User: The target is a bacterial secretion activator protein.

Target sequence: MNFEQAIEHVLSSEGGFTMDADDPGNWTGGKKGKGILHGTKFGISAASYPGLNIKNLSRPEAIQIYKRDFWDKYKVDTLPSQIRLHFFDVCVNSGISRAVKILQRSLGVTADGDFGPVTVKNLSKANVWKYARERSDFYINHVKLYPVKQKYLAGWIGRVLDVTENSF

Starting nanobody, numbered sequentially along its chain: ELQLVESGGGLVQAGGSLTVSCAASGFTLYGYKMGWSRQAPGKERELVAAILAGGSTEYADTVKGRFTISRDNAKNTLYLQMNSLKPEDTAMYYCAKGNFRIDGRFSYWGQGTQVTVSG

This is the structural model for those sequences.
């Protein structure tokens, strides 16, 4: 699994341009009404990139942002090939700390969110099915904490299965 | 390139029925939260109906019992069947697509199709 393969799966789940004023991510200040309403395109938000011209962002430019700020930044190429798509997808959808914690649980090490020497030492235990199990447990536990989100659980578990299928 | 293209809007008399459709391309709509929003002149956009990845449906109170959201996965098309239409249903109707982010919000809308209810 390389970046070119992984980014196509991630972008297929992200929308085009949106300027919904009720979405805090569409504001450069990160809250409704704070800064300028610049929107989100290809999953790249004004809140995360306040100086970026979101409206005119091209797909190749968005791909370069994902490569620089996610794939290369979190050194996804150094992970076992079978878990790269899951790890990248979680980084995009739920954040780096969650992606690392799911990995750590799947390796049987302390899930502190720090990609440190203990995690690196245990990467040989990586298994796509264990990662998928721990990712699913995350969504199930999230719904236990926030019951109103139960309606999204089927979609989240379906995503886990789709990503697992595309990890081979 | 993700696209949502609405069609089937038009002029209909109060009490009548109309089906609007949304053809999706660039992704398979199966597995996504999909929905219909509407915006009347001078009003804010409001959610009308949603169909979740698991197949359950949600409706605004103003349309419950009159509107039915559905999808045809083979045609990659979302539908809104609107019955017992009222002048208050006059609006631009937008197809909406979710993503898999934790907030569950819709992430993309189509260009819309106009529904006008006379009488």
């Amino acid at each position: 699994m390389n970046f070119e393969q992984a980014i196509e799966h991630v972008l297929s789940s992200e929308g085009g341009f949106t300027m919904d004023a009720d979405d805090p991510g569409n504001w450069t200040g990160g809250k409704k009404g704070k800064g300028i309403l610049h929107g989100t395109k290809f999953g790249i938000s004004a809140a995360s990139y306040p100086g970026l011209n979101i409206k005119n962002l091209s797909r190749p430019e968005a791909i370069q942002i994902y490569k620089r700020d996610f794939w290369d930044k979190y050194k996804v190429d150094t992970l076992p090939s079978q878990i790269r798509l899951h790890f990248f997808d979680v980084c995009v959808n739920s954040g780096i700390s969650r992606a690392v914690k799911i990995l750590q649980r799947s390796l049987g090490v302390t899930a502190d969110g720090d990609f440190g020497p203990v995690t690196v030492k245990n990467l040989s235990k990586a298994n796509v099915w264990k990662y998928a199990r721990e990712r699913s447990d995350f969504y199930i536990n999230h719904v236990k904490l926030y019951p109103v989100k139960q309606k999204y659980l089927a979609g989240w578990i379906g995503r886990v299965l789709d990503v697992t299928e595309n990890s081979f | 390139e993700l696209q949502l293209v609405e069609s089937g809007g038009g002029l209909v008399q109060a009490g009548g029925s109309l089906t609007v459709s949304c053809a999706a391309s660039g992704f398979t709509l199966y597995g996504y939260k999909m929905g219909w929003s509407r915006q009347a002149p001078g009003k804010e956009r409001e959610l009308v109906a949603a169909i979740l990845a698991g197949g359950s449906t949600e409706y605004a109170d103003t349309v419950k019992g009159r509107f039915t959201i559905s999808r045809d996965n083979a045609k990659n098309t979302l539908y809104l069947q609107m019955n017992s239409l009222k002048p208050e249903d006059t609006a631009m109707y937008y197809c909406a697509k979710g993503n898999f982010r934790i907030d569950g919000r819709f992430s993309y809308w189509g260009q819309g199709t106009q529904v006008t209810v006379s009488g």

All structures and binding outcomes here are computed, not measured. What does the binder mutation R101G do in round 1?

Model: The modelled interaction gets much weaker. R101, in CDR3, forms a salt bridge with target E14 and hydrogen bonds to the target backbone at G43 and V92. Glycine has no side chain to supply these, which probably explains why the variant cannot be placed reliably. The starting design remains the reference.

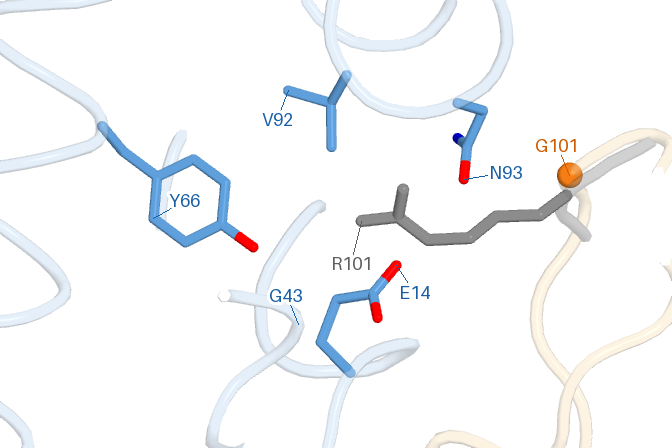
R101G near target E14, G43 and V92, with the old side chain gray, the new residue orange and target residues blue. These views use one predicted model apiece and draw its polar contacts as dashes; the text follows the consensus of the predictions, so the two can differ.

User: Round 2 combines R101G with R105T. What happens?

Model: The pair is far inferior by the score and is dropped. In the reference, CDR3 residue R105 hydrogen bonds to the backbone of target D22 and lies against D23 and P24. No dependable pose emerges for the variant, and since R101G alone is already so costly, the effect of R105T cannot be separated.

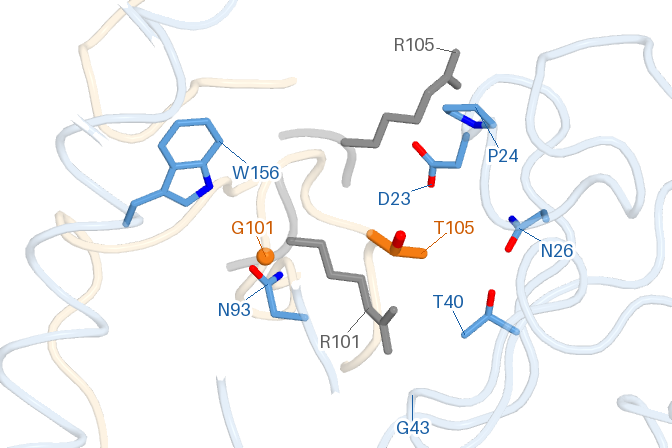
R101G and R105T, with target D23, P24, G43 and N93.

User: How does G31Y fare in round 3?

Model: It weakens the modelled interaction, so the reference stands. G31, in CDR1, only grazes target G155. A bulky ring may be hard to accommodate there, but the variant's placement is too uncertain to confirm that.

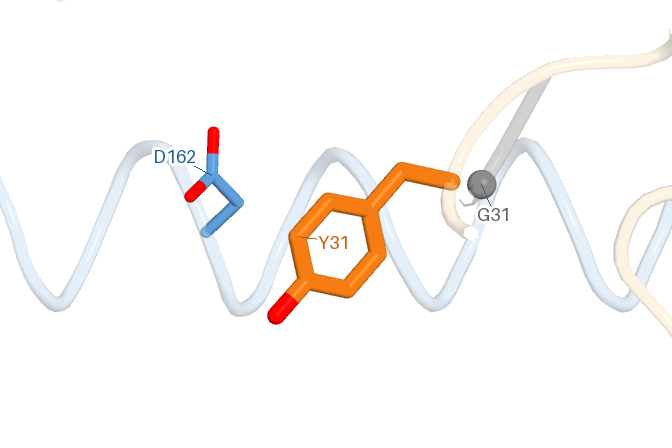
G31Y beside target D162.

User: And I102L in round 4?

Model: This variant is far superior by the score and becomes the reference. Like isoleucine, leucine at this CDR3 position nestles among target F138, Y139, H142 and W156, with a backbone hydrogen bond to K149. Binder F100 gains contact with target W156, while binder K33 and G104 lose theirs with target Y152. Leucine branches farther from the backbone and may fit the aromatic pocket more comfortably, though its unchanged partners do not explain so large a gain.

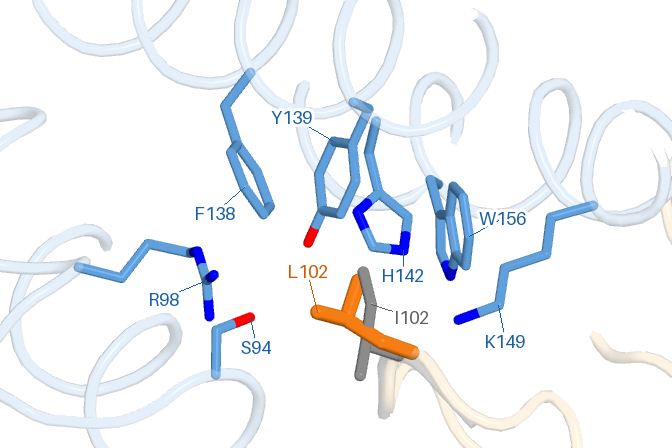
I102L among target F138, Y139, H142 and W156.

User: What comes of F100T with L102Q in round 5?

Model: The modelled interaction becomes far weaker, and neither mutation is kept. In the reference, F100 rests against target S13, G155, W156 and R159, and L102 occupies the aromatic pocket. Making both CDR3 residues polar probably sacrifices hydrophobic packing, but no trustworthy pose results, and the blame cannot be divided.

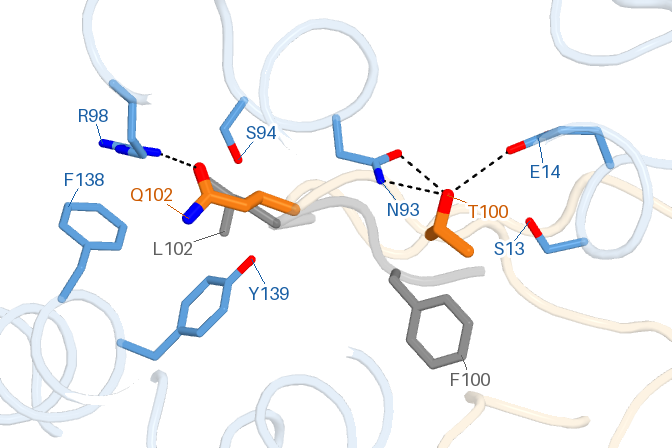
F100T and L102Q, with target S13, F138 and Y139.

User: What about L102D in round 6?

Model: By the score it is far inferior, so leucine stays. The variant has no reliable placement. Aspartate would put a charge among the target rings that surround L102, and the cost of burying it is a likely reason.

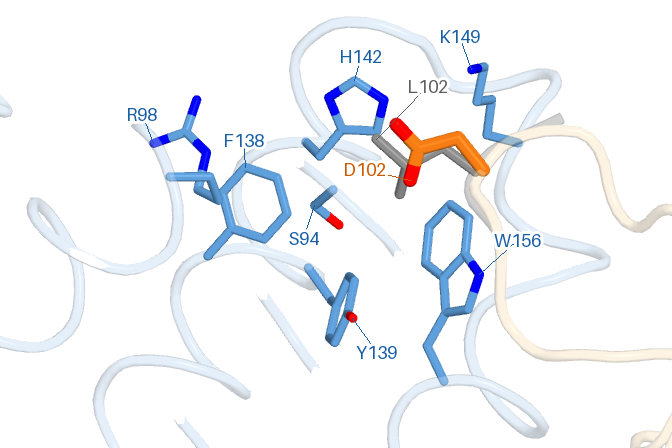
L102D with target F138, Y139, H142 and W156.

User: Round 7 tries G31R. How does it compare?

Model: The modelled interaction is essentially unchanged, and the reference keeps glycine. Where G31 just brushes target G155, arginine reaches target D162, lying against it and forming a salt bridge. The cost of desolvating and immobilizing a long side chain may cancel that attraction.

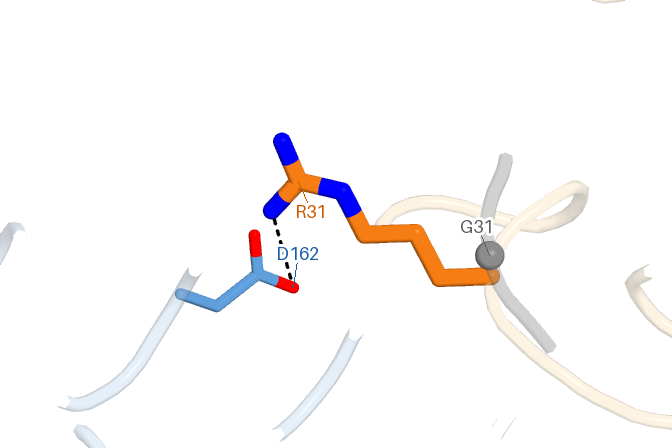
G31R beside target D162.

User: What does D103F do in round 8?

Model: It makes the modelled interaction much weaker and is discarded. D103, in CDR3, sits near target D23, another negative charge, so removing it might look helpful. Yet the phenylalanine variant cannot be positioned with confidence. Aspartate may support the loop's shape, or the ring may be too bulky; the contacts do not settle it.

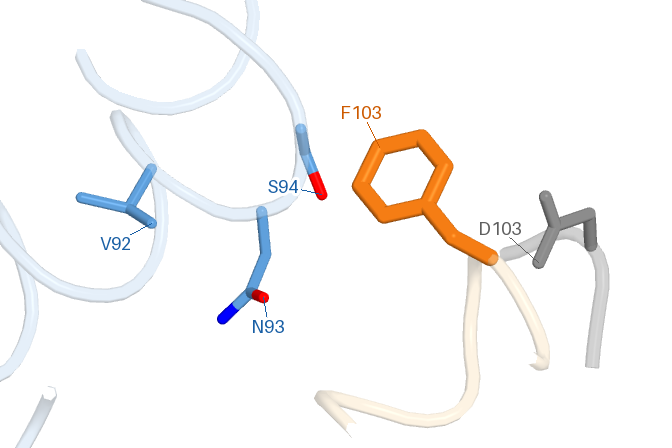
D103F with target V92, N93 and S94.

User: And K97P in round 9?

Model: The result is far inferior by the score, so K97 stays. This lysine, at the base of CDR3, hydrogen bonds to the backbone of target S13. Proline cannot donate that bond and also restricts the binder's backbone. Either could matter, and there is no dependable pose to distinguish them.

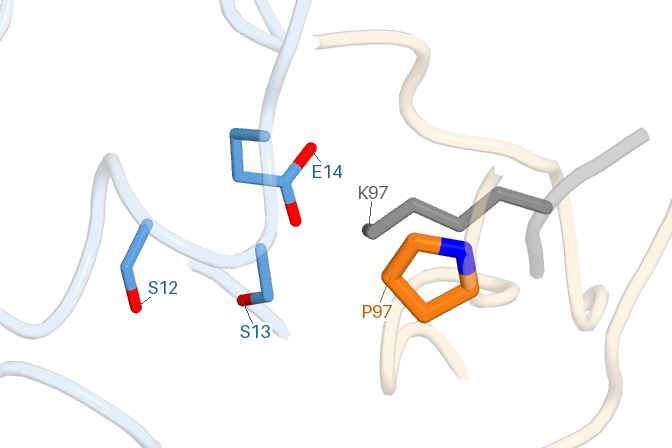
K97P near target S12, S13 and E14.

User: How does L52Y turn out in round 10?

Model: The modelled interaction gets stronger, making this the reference. L52, in CDR2, leans on target K151. Tyrosine keeps that contact, adds a hydrogen bond to K151 and reaches target Y152. Binder K33 and G104 also regain contact with Y152, both forming hydrogen bonds. A broad ring with a polar tip seems to suit this patch of lysine and tyrosine.

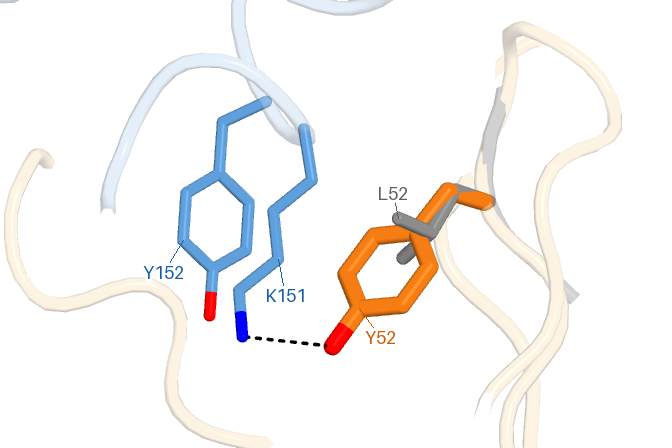
L52Y beside target K151 and Y152.

User: Round 11 pairs G31K with G98A. What is the result?

Model: Together they are superior by the score, and both enter the reference. K31 trades glycine's faint contact with target G155 for a salt bridge to D162. In CDR3, G98 skims target S13, whereas A98 has no consistent partner. Binder R105 gains packing against target P24, while hydrogen bonds from binder Y32 to target S12 and binder G104 to target Y152 disappear. It is tempting to credit the salt bridge, but G31R makes one without benefit. Alanine might steady the loop; neither mutation is tested alone.

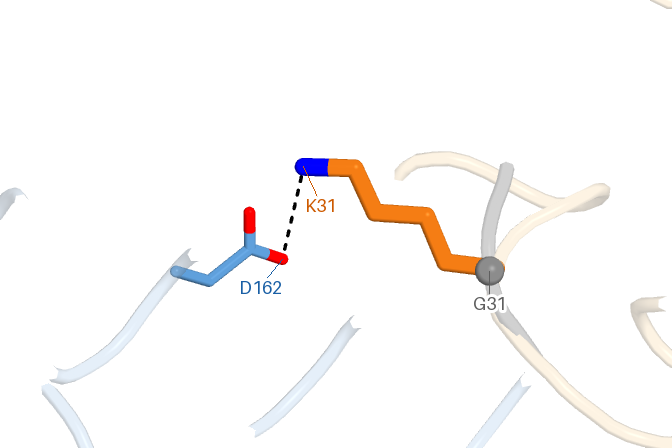
G31K beside target D162.

User: What follows from F100Y in round 12?

Model: It is about level by the score, so F100 is retained. Both rings lie against target G155, W156 and R159, and both residues make a backbone hydrogen bond to W156. The ring appears to do the work, with the added hydroxyl finding no partner.

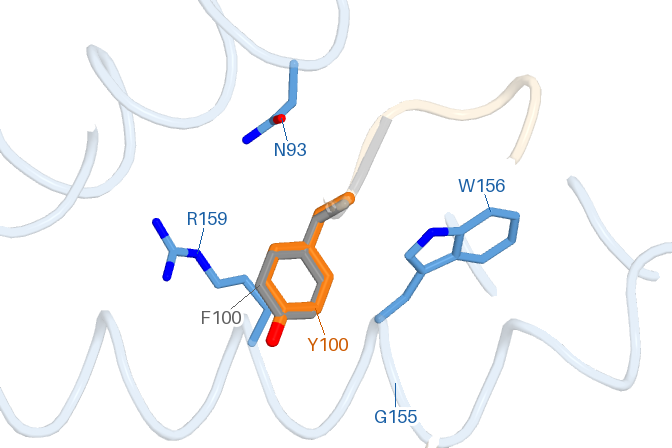
F100Y with target G155, W156 and R159.

User: And K33D with N99G in round 13?

Model: The modelled interaction holds about steady, and the reference is unchanged. In CDR1, K33 packs against and hydrogen bonds to target Y152, which the shorter aspartate hardly reaches. In CDR3, N99G swaps a marginal contact with target E14 for one with S13. Binder E58 gains packing against target K151, and binder R105 loses it with target P24. The K33 contacts may be dispensable, or the changes may offset each other.

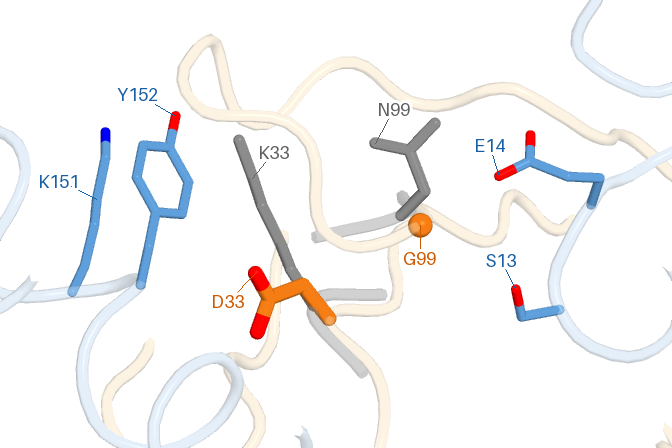
K33D and N99G, with target S13, E14, K151 and Y152.

User: How does D103E do in round 14?

Model: It is inferior by the score and is not kept. Both acids only brush target K149 and Y152. Binder R101 gains contacts with target G43 and V92, but framework residue E44 loses its salt bridge to target K32, and binder R105 comes away from target P24. The longer side chain may shift how the nanobody sits, since its own contacts explain little.

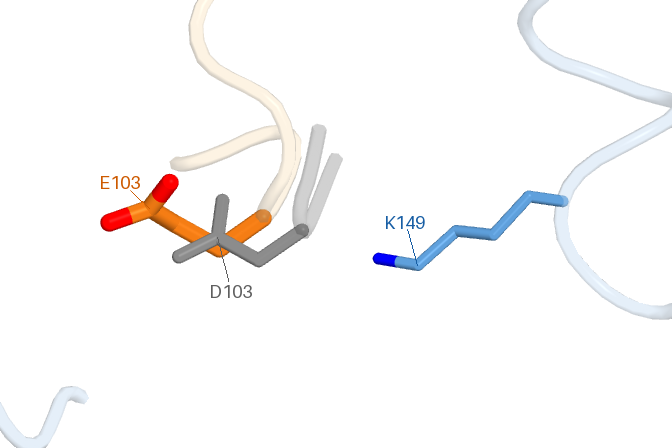
D103E beside target K149.

User: Round 15 brings Y52I and A53R. What happens?

Model: The modelled interaction weakens greatly, and both CDR2 mutations are dropped. I52 scarcely reaches target K151, whereas Y52 covers both K151 and Y152. R53 replaces alanine's slight contact with target G155 by packing against G155 and G158 and forming a salt bridge to D162. Elsewhere, binder K33 loses its hydrogen bond to target Y152, and the same E44 and R105 contacts vanish as in round 14. Losing the ring plausibly hurts, but the arginine could also contribute.

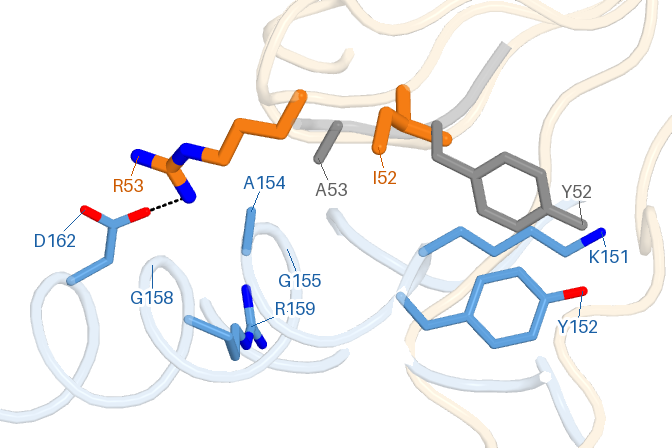
Y52I and A53R, with target K151, Y152, G155, G158 and D162.

User: What about D103Y in round 16?

Model: The modelled interaction gets weaker, so aspartate remains. Unlike the barely engaged D103, tyrosine presses against target H142, K149, Y152 and W156, with hydrogen bonds to H142 and Y152. Binder R101 gains a hydrogen bond to target G43, while binder R105 loses contact with target P24. The added contacts do not explain the decline. With phenylalanine and glutamate also inferior, aspartate may serve the loop's conformation.

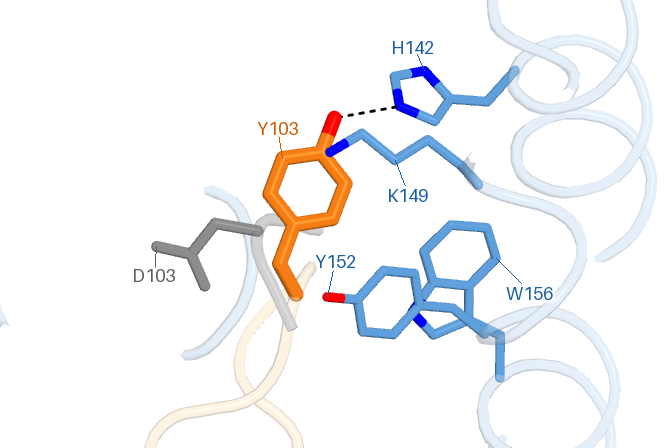
D103Y among target H142, K149, Y152 and W156.

User: Which design is best overall, and what does this target want from a binder?

Model: The round 11 reference, carrying G31K, L52Y, G98A and I102L, ranks highest and is far superior to the start by the score.

Its sequence: ELQLVESGGGLVQAGGSLTVSCAASGFTLYKYKMGWSRQAPGKERELVAAIYAGGSTEYADTVKGRFTISRDNAKNTLYLQMNSLKPEDTAMYYCAKANFRLDGRFSYWGQGTQVTVSG

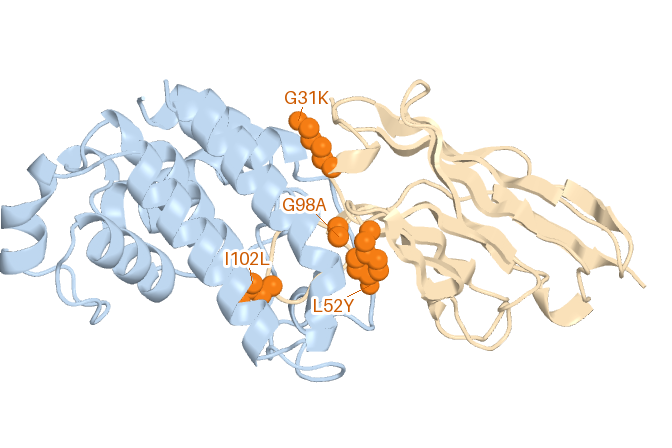
The whole final complex, with the target pale blue, the binder pale orange and side chains that differ from the start as orange spheres.

CDR3 carries much of this confidently modelled interface. The predictions favor leucine at binder position 102, in the pocket of target F138, Y139, H142 and W156, and phenylalanine or tyrosine at 100, against target G155, W156 and R159. They also favor keeping binder K97 for the backbone of target S13, R101, which ends up against target N93, and the short acid D103.

Outside that core, they favor tyrosine at binder position 52 against target K151 and Y152, and lysine at 31, near target D162, together with alanine at 98. They disfavor an acid at binder position 102, polar replacements at 100 and 102 together, glycine at 101, proline at 97, tyrosine at 31, the larger residues tried at 103, and Y52I paired with A53R. An extra salt bridge or more contact alone does not guarantee stronger predicted binding.